The binder, a nanobody, covers a helical surface of a Pseudomonas peptidase that runs from a cluster of lysines, past a glycine and a threonine, to an acidic patch.

Target sequence, possibly a single domain of the protein: MALNKSTQELKKHLKGTATNLETTADEILKLASQMKEVDVTAVLQMVNRLYSDADQLKAYADEVRAKRIVRAKLP

Starting nanobody: QLQLVESGGGLVQAGGSMRLSCAASRNIEYYDLGWHRQAPGKQRELVAKIDDDEISYADSVKGRFTISRDNTKNTVYLQMNSLKVEDTAVYYCAAKPYGSDTTYWGQGTQVTVSS

In silico complex, binder last:
Amino acid sequence: MALNKSTQELKKHLKGTATNLETTADEILKLASQMKEVDVTAVLQMVNRLYSDADQLKAYADEVRAKRIVRAKLP
Amino acid sequence: QLQLVESGGGLVQAGGSMRLSCAASRNIEYYDLGWHRQAPGKQRELVAKIDDDEISYADSVKGRFTISRDNTKNTVYLQMNSLKVEDTAVYYCAAKPYGSDTTYWGQGTQVTVSS
Repeated sequence: MALNKSTQELKKHLKGTATNLETTADEILKLASQMKEVDVTAVLQMVNRLYSDADQLKAYADEVRAKRIVRAKLP
Repeated sequence: QLQLVESGGGLVQAGGSMRLSCAASRNIEYYDLGWHRQAPGKQRELVAKIDDDEISYADSVKGRFTISRDNTKNTVYLQMNSLKVEDTAVYYCAAKPYGSDTTYWGQGTQVTVSS
């Protein structure tokens, strides 16, 4: 049975937010690579948190696709 | 940033077939994906689009072209059958993150259909 529209929108929002986090992490790495002096450990910790959160949102999107997470459709 | 690289273009006789490939540097499951084309002197036009569950085609290519993807290879394909001279164009792979106004484009691959 296909996902209802509200649940499909949730799936796309989770995917979009995950992509935004990844894009932000990429931008941080790019900026850091252009700096003369940067705390590499701190940058990597920040970036890894963003990628990890993106991966968790992707996992939630997979649960929505598999119908383990749904939004109720209003009548 | 997401990088897209098209391949597979070239010269083909009318009535022939060709498959274009677009390799992506990130997981393509999280993007609206599409193929566009631009003939000389014309505006770039959408040819085919794949959005998670939905595929659509321009009327001029319906029944002849098929968009598909292989998530394990991060690759989007355009199978072009029954090619016509008017299909001659530079073909561009496009990807847009869900909920974004930003579109990522490939460099394009030339398709030339000879009569």

Residues are numbered sequentially along each chain, not by an antibody scheme, and belong to the binder unless marked as the target's. All structures and outcomes are computed rather than measured, reflecting how a predictive model rates each variant's interface.

At the start, R26 in CDR1 forms a salt bridge with target D26, and the E29 backbone hydrogen-bonds to target K15. Y30 rests against target K15 and K58, and Y31 against target T19. In CDR2, D51 pairs with target K12, and D52 with target K11 and K15. In CDR3, P97 meets target T19, and Y98 lies against target K12 and K15.

The first candidate, combining E29D, Y30M, E54D and G99S, is predicted to be beneficial and becomes the best design so far. D29 adds a salt bridge to target K15, despite sitting near the like-charged target D62. M30 keeps the tyrosine's contacts and reaches target T19, where P97 loses its packing. S99 adds hydrogen bonds to target N20 and the target G16 backbone, while position 54 stays off the interface. No single substitution can be credited.

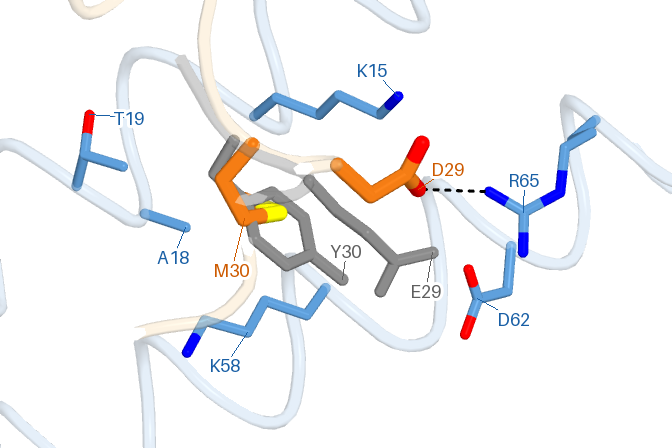
Y30M and E29D are shown with target K15, T19, K58 and D62, with old side chains gray, new ones orange and target residues blue. In every panel, a dashed line is a polar contact in that particular model; the discussion ignores those that don't recur across predictions.

Adding D29E, D52N, D53E and P97G is predicted to be strongly deleterious. The model cannot place this binder reliably, so its contacts are unknown. Removing the D52 charge beside target K11 and K15 is one plausible cause.

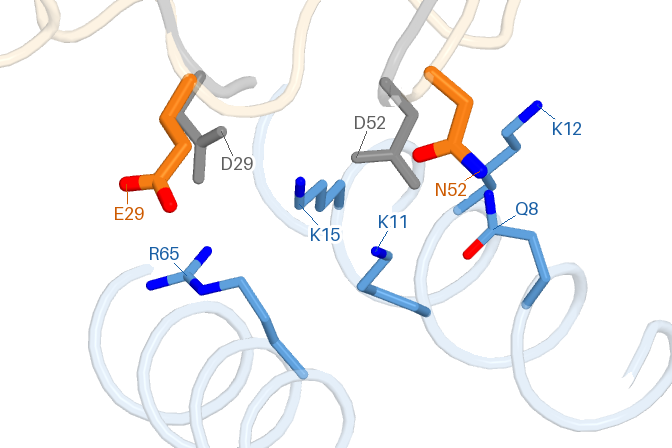
D52N and D29E are overlaid on the earlier pose near target K11, K12 and K15.

The prediction for R26H, Y31F, D53A and Y104R is also strongly deleterious, and no dependable pose emerges. Histidine, mostly uncharged, would probably not sustain the salt bridges from R26 to target E22 and D26, though the other substitutions may contribute.

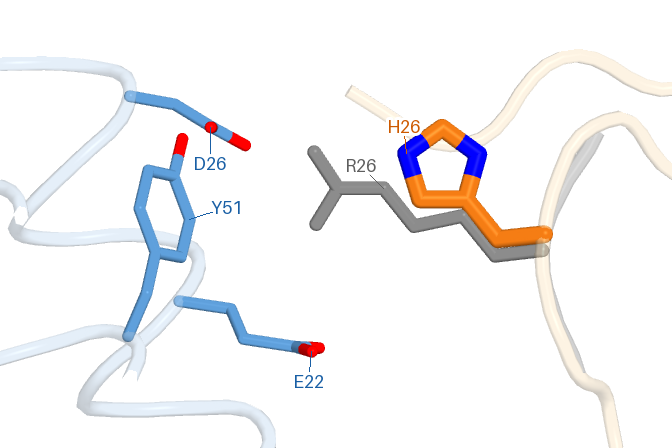
R26H is overlaid on the earlier pose near target E22, D26 and Y51.

D29Q with D53S is predicted to be strongly deleterious, again leaving the pose uncertain. D29 had paired with target K15, whereas D53 had no stable partner. Both substitutions remove negative charge, which may suit the lysine cluster poorly.

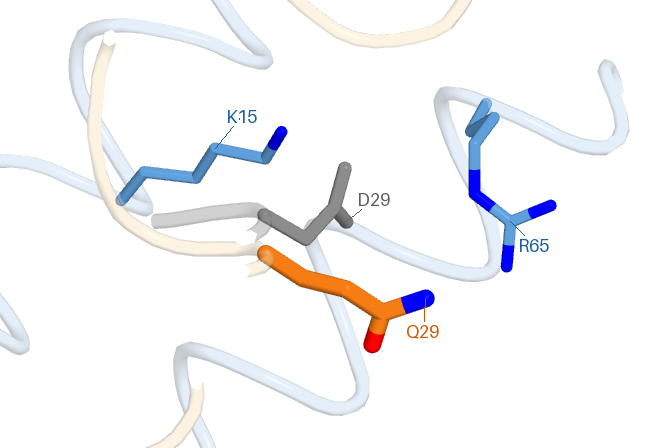
D29Q is shown with target K15 and R65.

S56N with P97G is predicted to be beneficial, and both are carried forward. The contacts do not explain the gain: position 56 remains off the target, position 97 still only grazes target T19, and S99 loses hydrogen bonds to target G16 and N20.

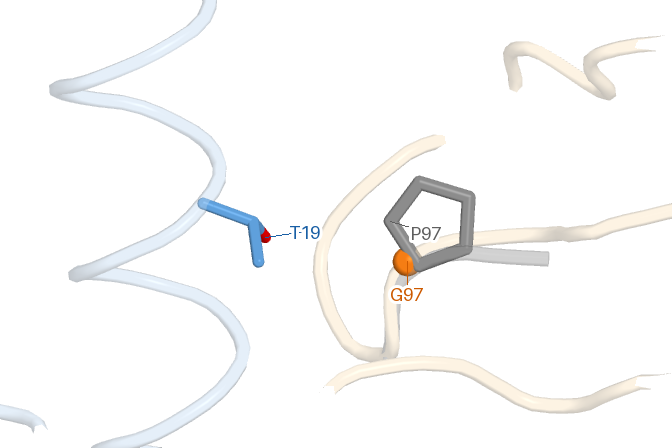
P97G is shown beside target T19.

I28V alone is predicted to be beneficial and joins the best design so far. Neither side chain holds a target contact, so the smaller valine may act by letting CDR1 settle differently. Hydrogen bonds appear from Q1 to target E27, from N27 to target K58 and from the S99 backbone to target N20. D29 also loses its close approach to target D62.

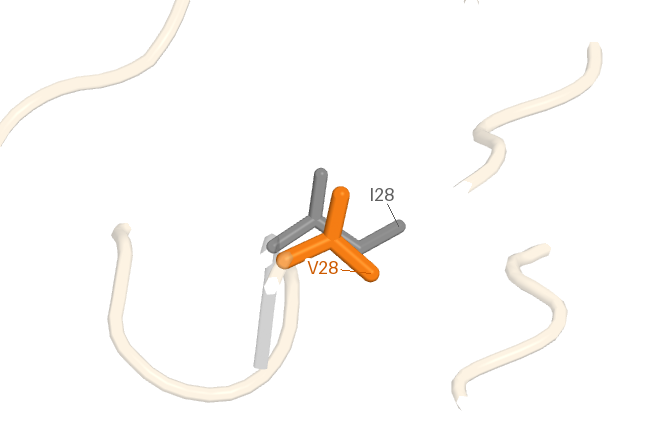
I28V is shown with no target residue close enough to draw.

Together, D29Q, M30Q, Y98E and S99Y are predicted to be deleterious. Q29 moves from target K15 to target K58, Q30 hydrogen-bonds to target T19 and E22, E98 retains the tyrosine's lysine contacts, and Y99 trades target G16 and N20 for target K12 and H13. The new contacts apparently fail to offset the losses, which include the salt bridge from D51 to target K12.

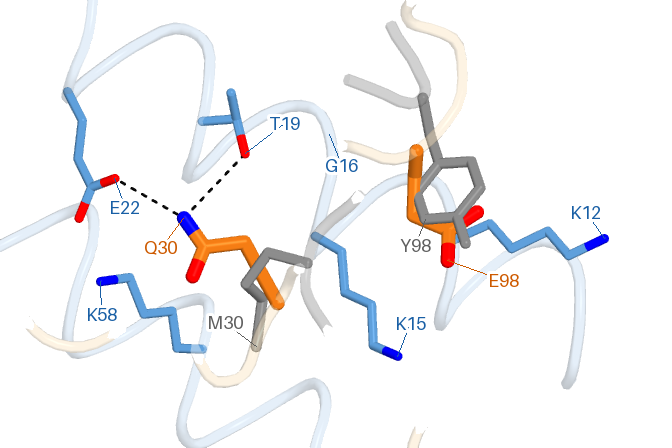
M30Q and Y98E are shown with target K12, K15, T19, E22 and K58.

For D52T with Y98V, the predicted effect is strongly deleterious. T52 gives up the salt bridges to target K11 and K15, V98 leaves target K12 and K15 for target G16 and T19, and the binder shifts. Either substitution could loosen the modelled hold on the lysines.

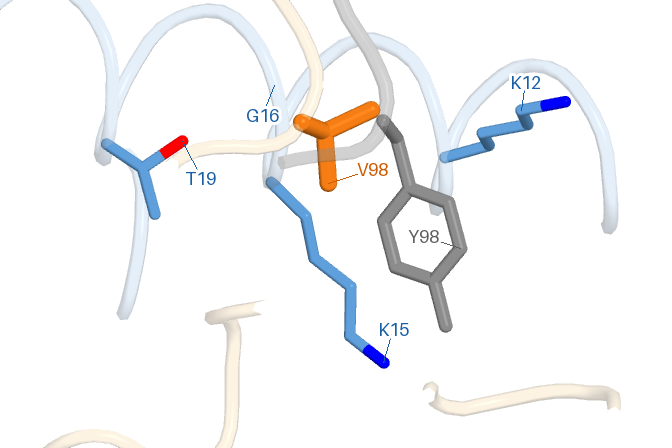
Y98V is shown with target K12, K15, G16 and T19.

M30Y and S99G, which restore starting residues, are predicted to be deleterious. Y30 keeps target K15 and K58 and adds a hydrogen bond to target D62, but G99 loses the serine's contacts with target G16 and N20. This suggests that M30, S99 or both contributed to the first candidate's gain.

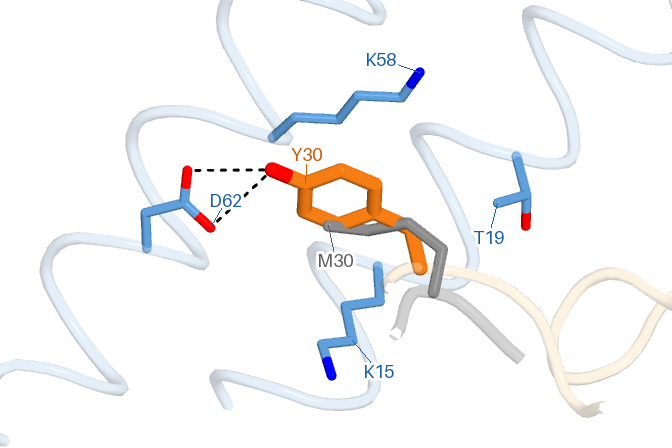
M30Y is shown with target K15, T19, K58 and D62.

The candidate carrying D51T and Y98R is predicted to be strongly deleterious and cannot be positioned with confidence. It removes an acidic partner of target K12 and puts a positive charge where tyrosine met the lysines, so electrostatic mismatch is a likely cause.

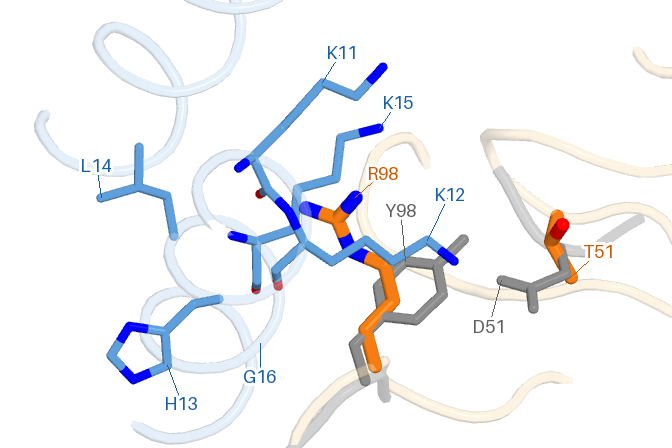
Y98R and D51T are overlaid on the earlier pose near target K11, K12 and K15.

N27G with L33M is predicted to be beneficial and gives a new best design so far. G27 forfeits the hydrogen bond to target K58, and position 33 has no lasting target contact before or after. In CDR2, however, D52 now packs against target K11, while D53 meets target Q8 and forms a salt bridge with target K12. The benefit may therefore be indirect, through loop positioning.

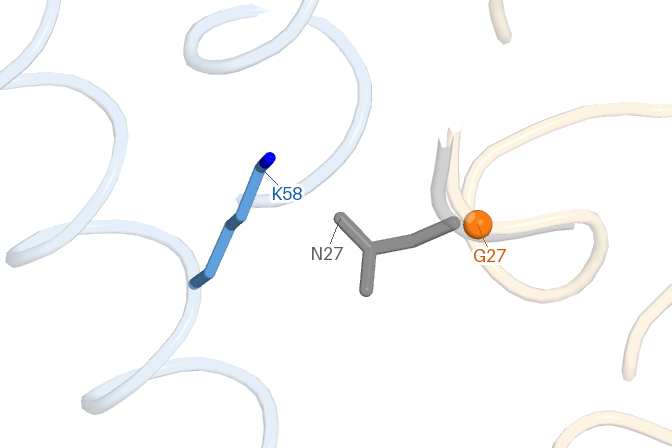
N27G is shown beside target K58.

On its own, D52Q is predicted to be deleterious. Glutamine still reaches target K11 and K15, but hydrogen bonds replace the salt bridges, and neighboring D53 loses its contact with target Q8 and its salt bridges to target K11 and K12. The charge itself appears to matter here.

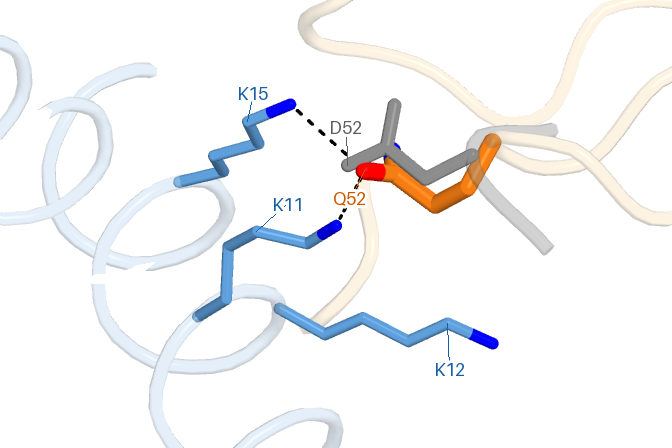
D52Q is shown with target K11, K12 and K15.

Y98D has a strongly deleterious predicted effect. The short aspartate only brushes the target where the ring lay against target K12 and K15, and D51 loses its salt bridge. Negative charge seems unable to replace a broad surface against the lysines' hydrocarbon stems.

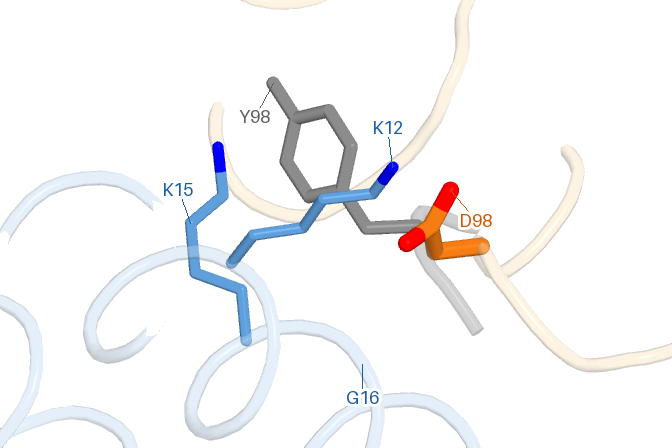
Y98D is shown with target K12, K15 and G16.

Y31F is predicted to be deleterious. The ring stays against target T19, so the local contact does not explain the cost of removing the hydroxyl. Elsewhere, Y104 loses a hydrogen bond to target T23, and R26 exchanges packing for a salt bridge at target E22.

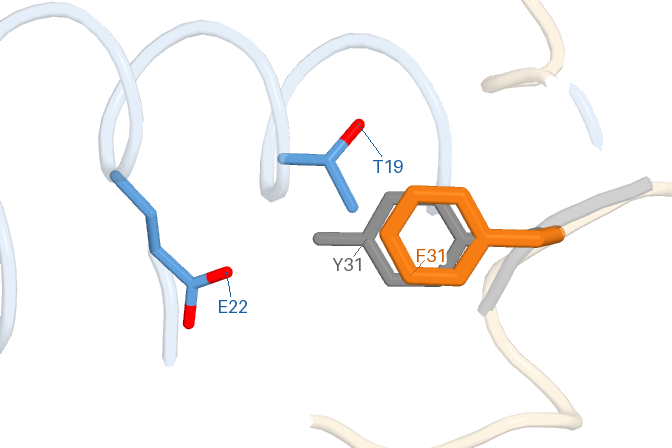
Y31F is shown with target T19 and E22.

At the same position, Y31Q is predicted to be strongly deleterious, with no trustworthy pose. Comparison with phenylalanine suggests that a flexible polar side chain cannot stand in for the ring against target T19.

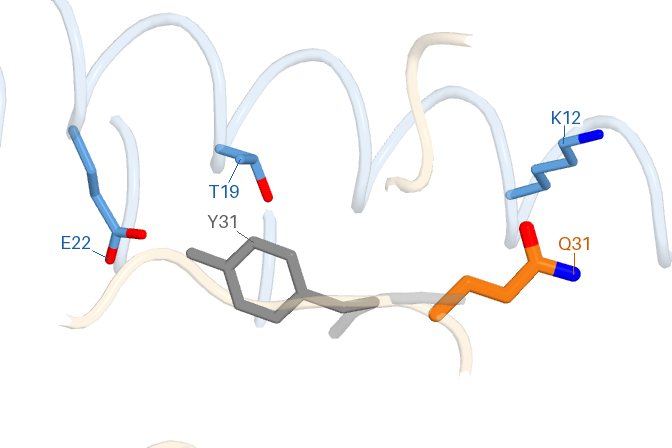
Y31Q is shown with target K12, T19 and E22.

Tested alone, Y98R is predicted to be strongly deleterious. Arginine leaves target K12 and K15 for target H13 and G16, plausibly repelled by the lysines. M30 loses its packing on target T19, and D51 its salt bridge to target K12.

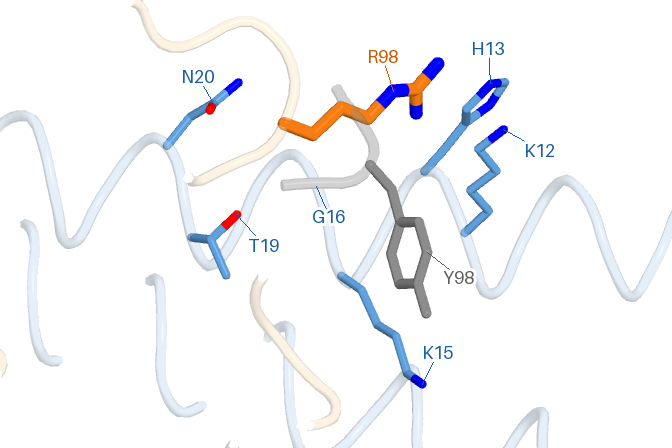
Y98R is shown with target K12, H13, K15 and G16.

Pairing Y98H with S99T is predicted to be deleterious. H98 still lies against target K12 and K15, and T99 keeps target G16 and N20 while adding target H13. However, M30, D52 and D53 each lose some packing, which may account for the decline.

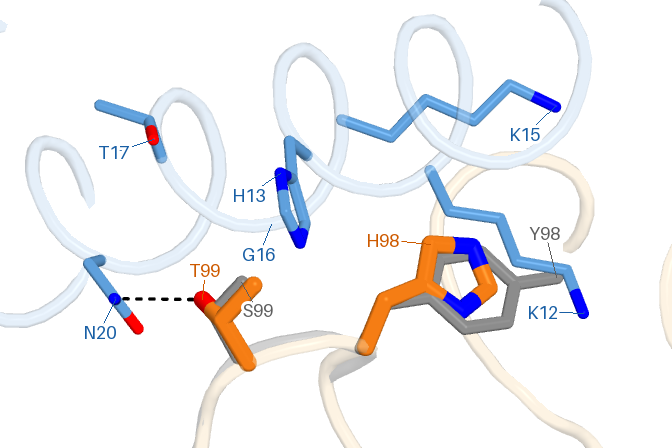
S99T and Y98H are shown with target K12, H13, K15, G16 and N20.

D51P with G97F is predicted to be strongly deleterious. F97 packs against target T19, N20 and T23, where glycine made little contact, but P51 cannot form the salt bridge to target K12, and D53 loses its own to target K11 and K12. The lost charge pairing probably outweighs the added packing, although the substitutions are not tested separately.

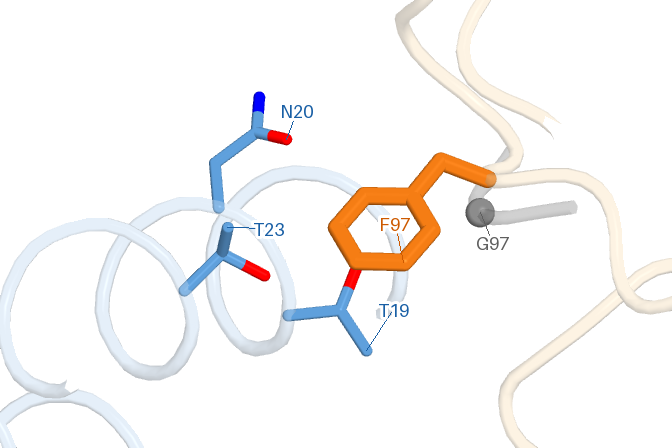
G97F is shown with target T19, N20 and T23.

The overall best design is the candidate that introduced N27G and L33M, which also carries I28V, E29D, Y30M, E54D, S56N, P97G and G99S. Together these are predicted to be strongly beneficial relative to the start, and the interface is modelled with confidence.

Final nanobody: QLQLVESGGGLVQAGGSMRLSCAASRGVDMYDMGWHRQAPGKQRELVAKIDDDDINYADSVKGRFTISRDNTKNTVYLQMNSLKVEDTAVYYCAAKGYSSDTTYWGQGTQVTVSS

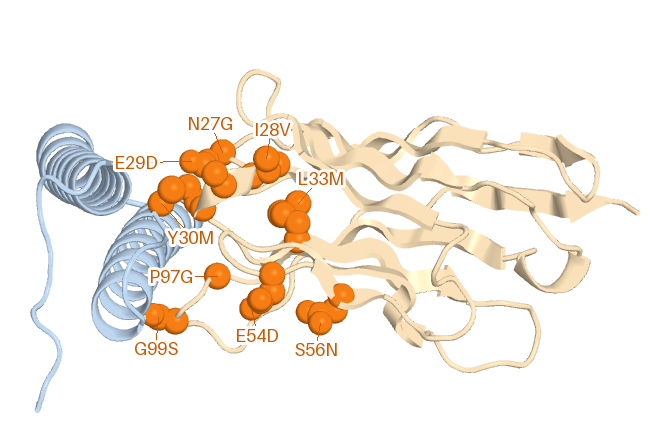
The final complex is shown with the target pale blue, the binder pale orange and side chains that differ from the start as orange spheres.

Against this target, the predictions favor aspartates at binder positions 51, 52 and 53 to meet target K11, K12 and K15, with a tyrosine at 98 lying against target K12 and K15. Along the middle of the helix, they favor tyrosine at 31 on target T19, and the combination of methionine at 30, against target K15, T19 and K58, with serine at 99, beside target G16 and N20. At the acidic end, the best design keeps R26 against target E22 and D26, supported by hydrogen bonds from the Q1 backbone to target D26 and from Y104 to target T23. Residues without direct contacts, such as valine at 28, can also help. The predictions disfavor neutralizing the CDR2 aspartates, replacing Y31 or Y98 even with a charge that looks complementary, and gaining new contacts at the expense of those on the lysine cluster.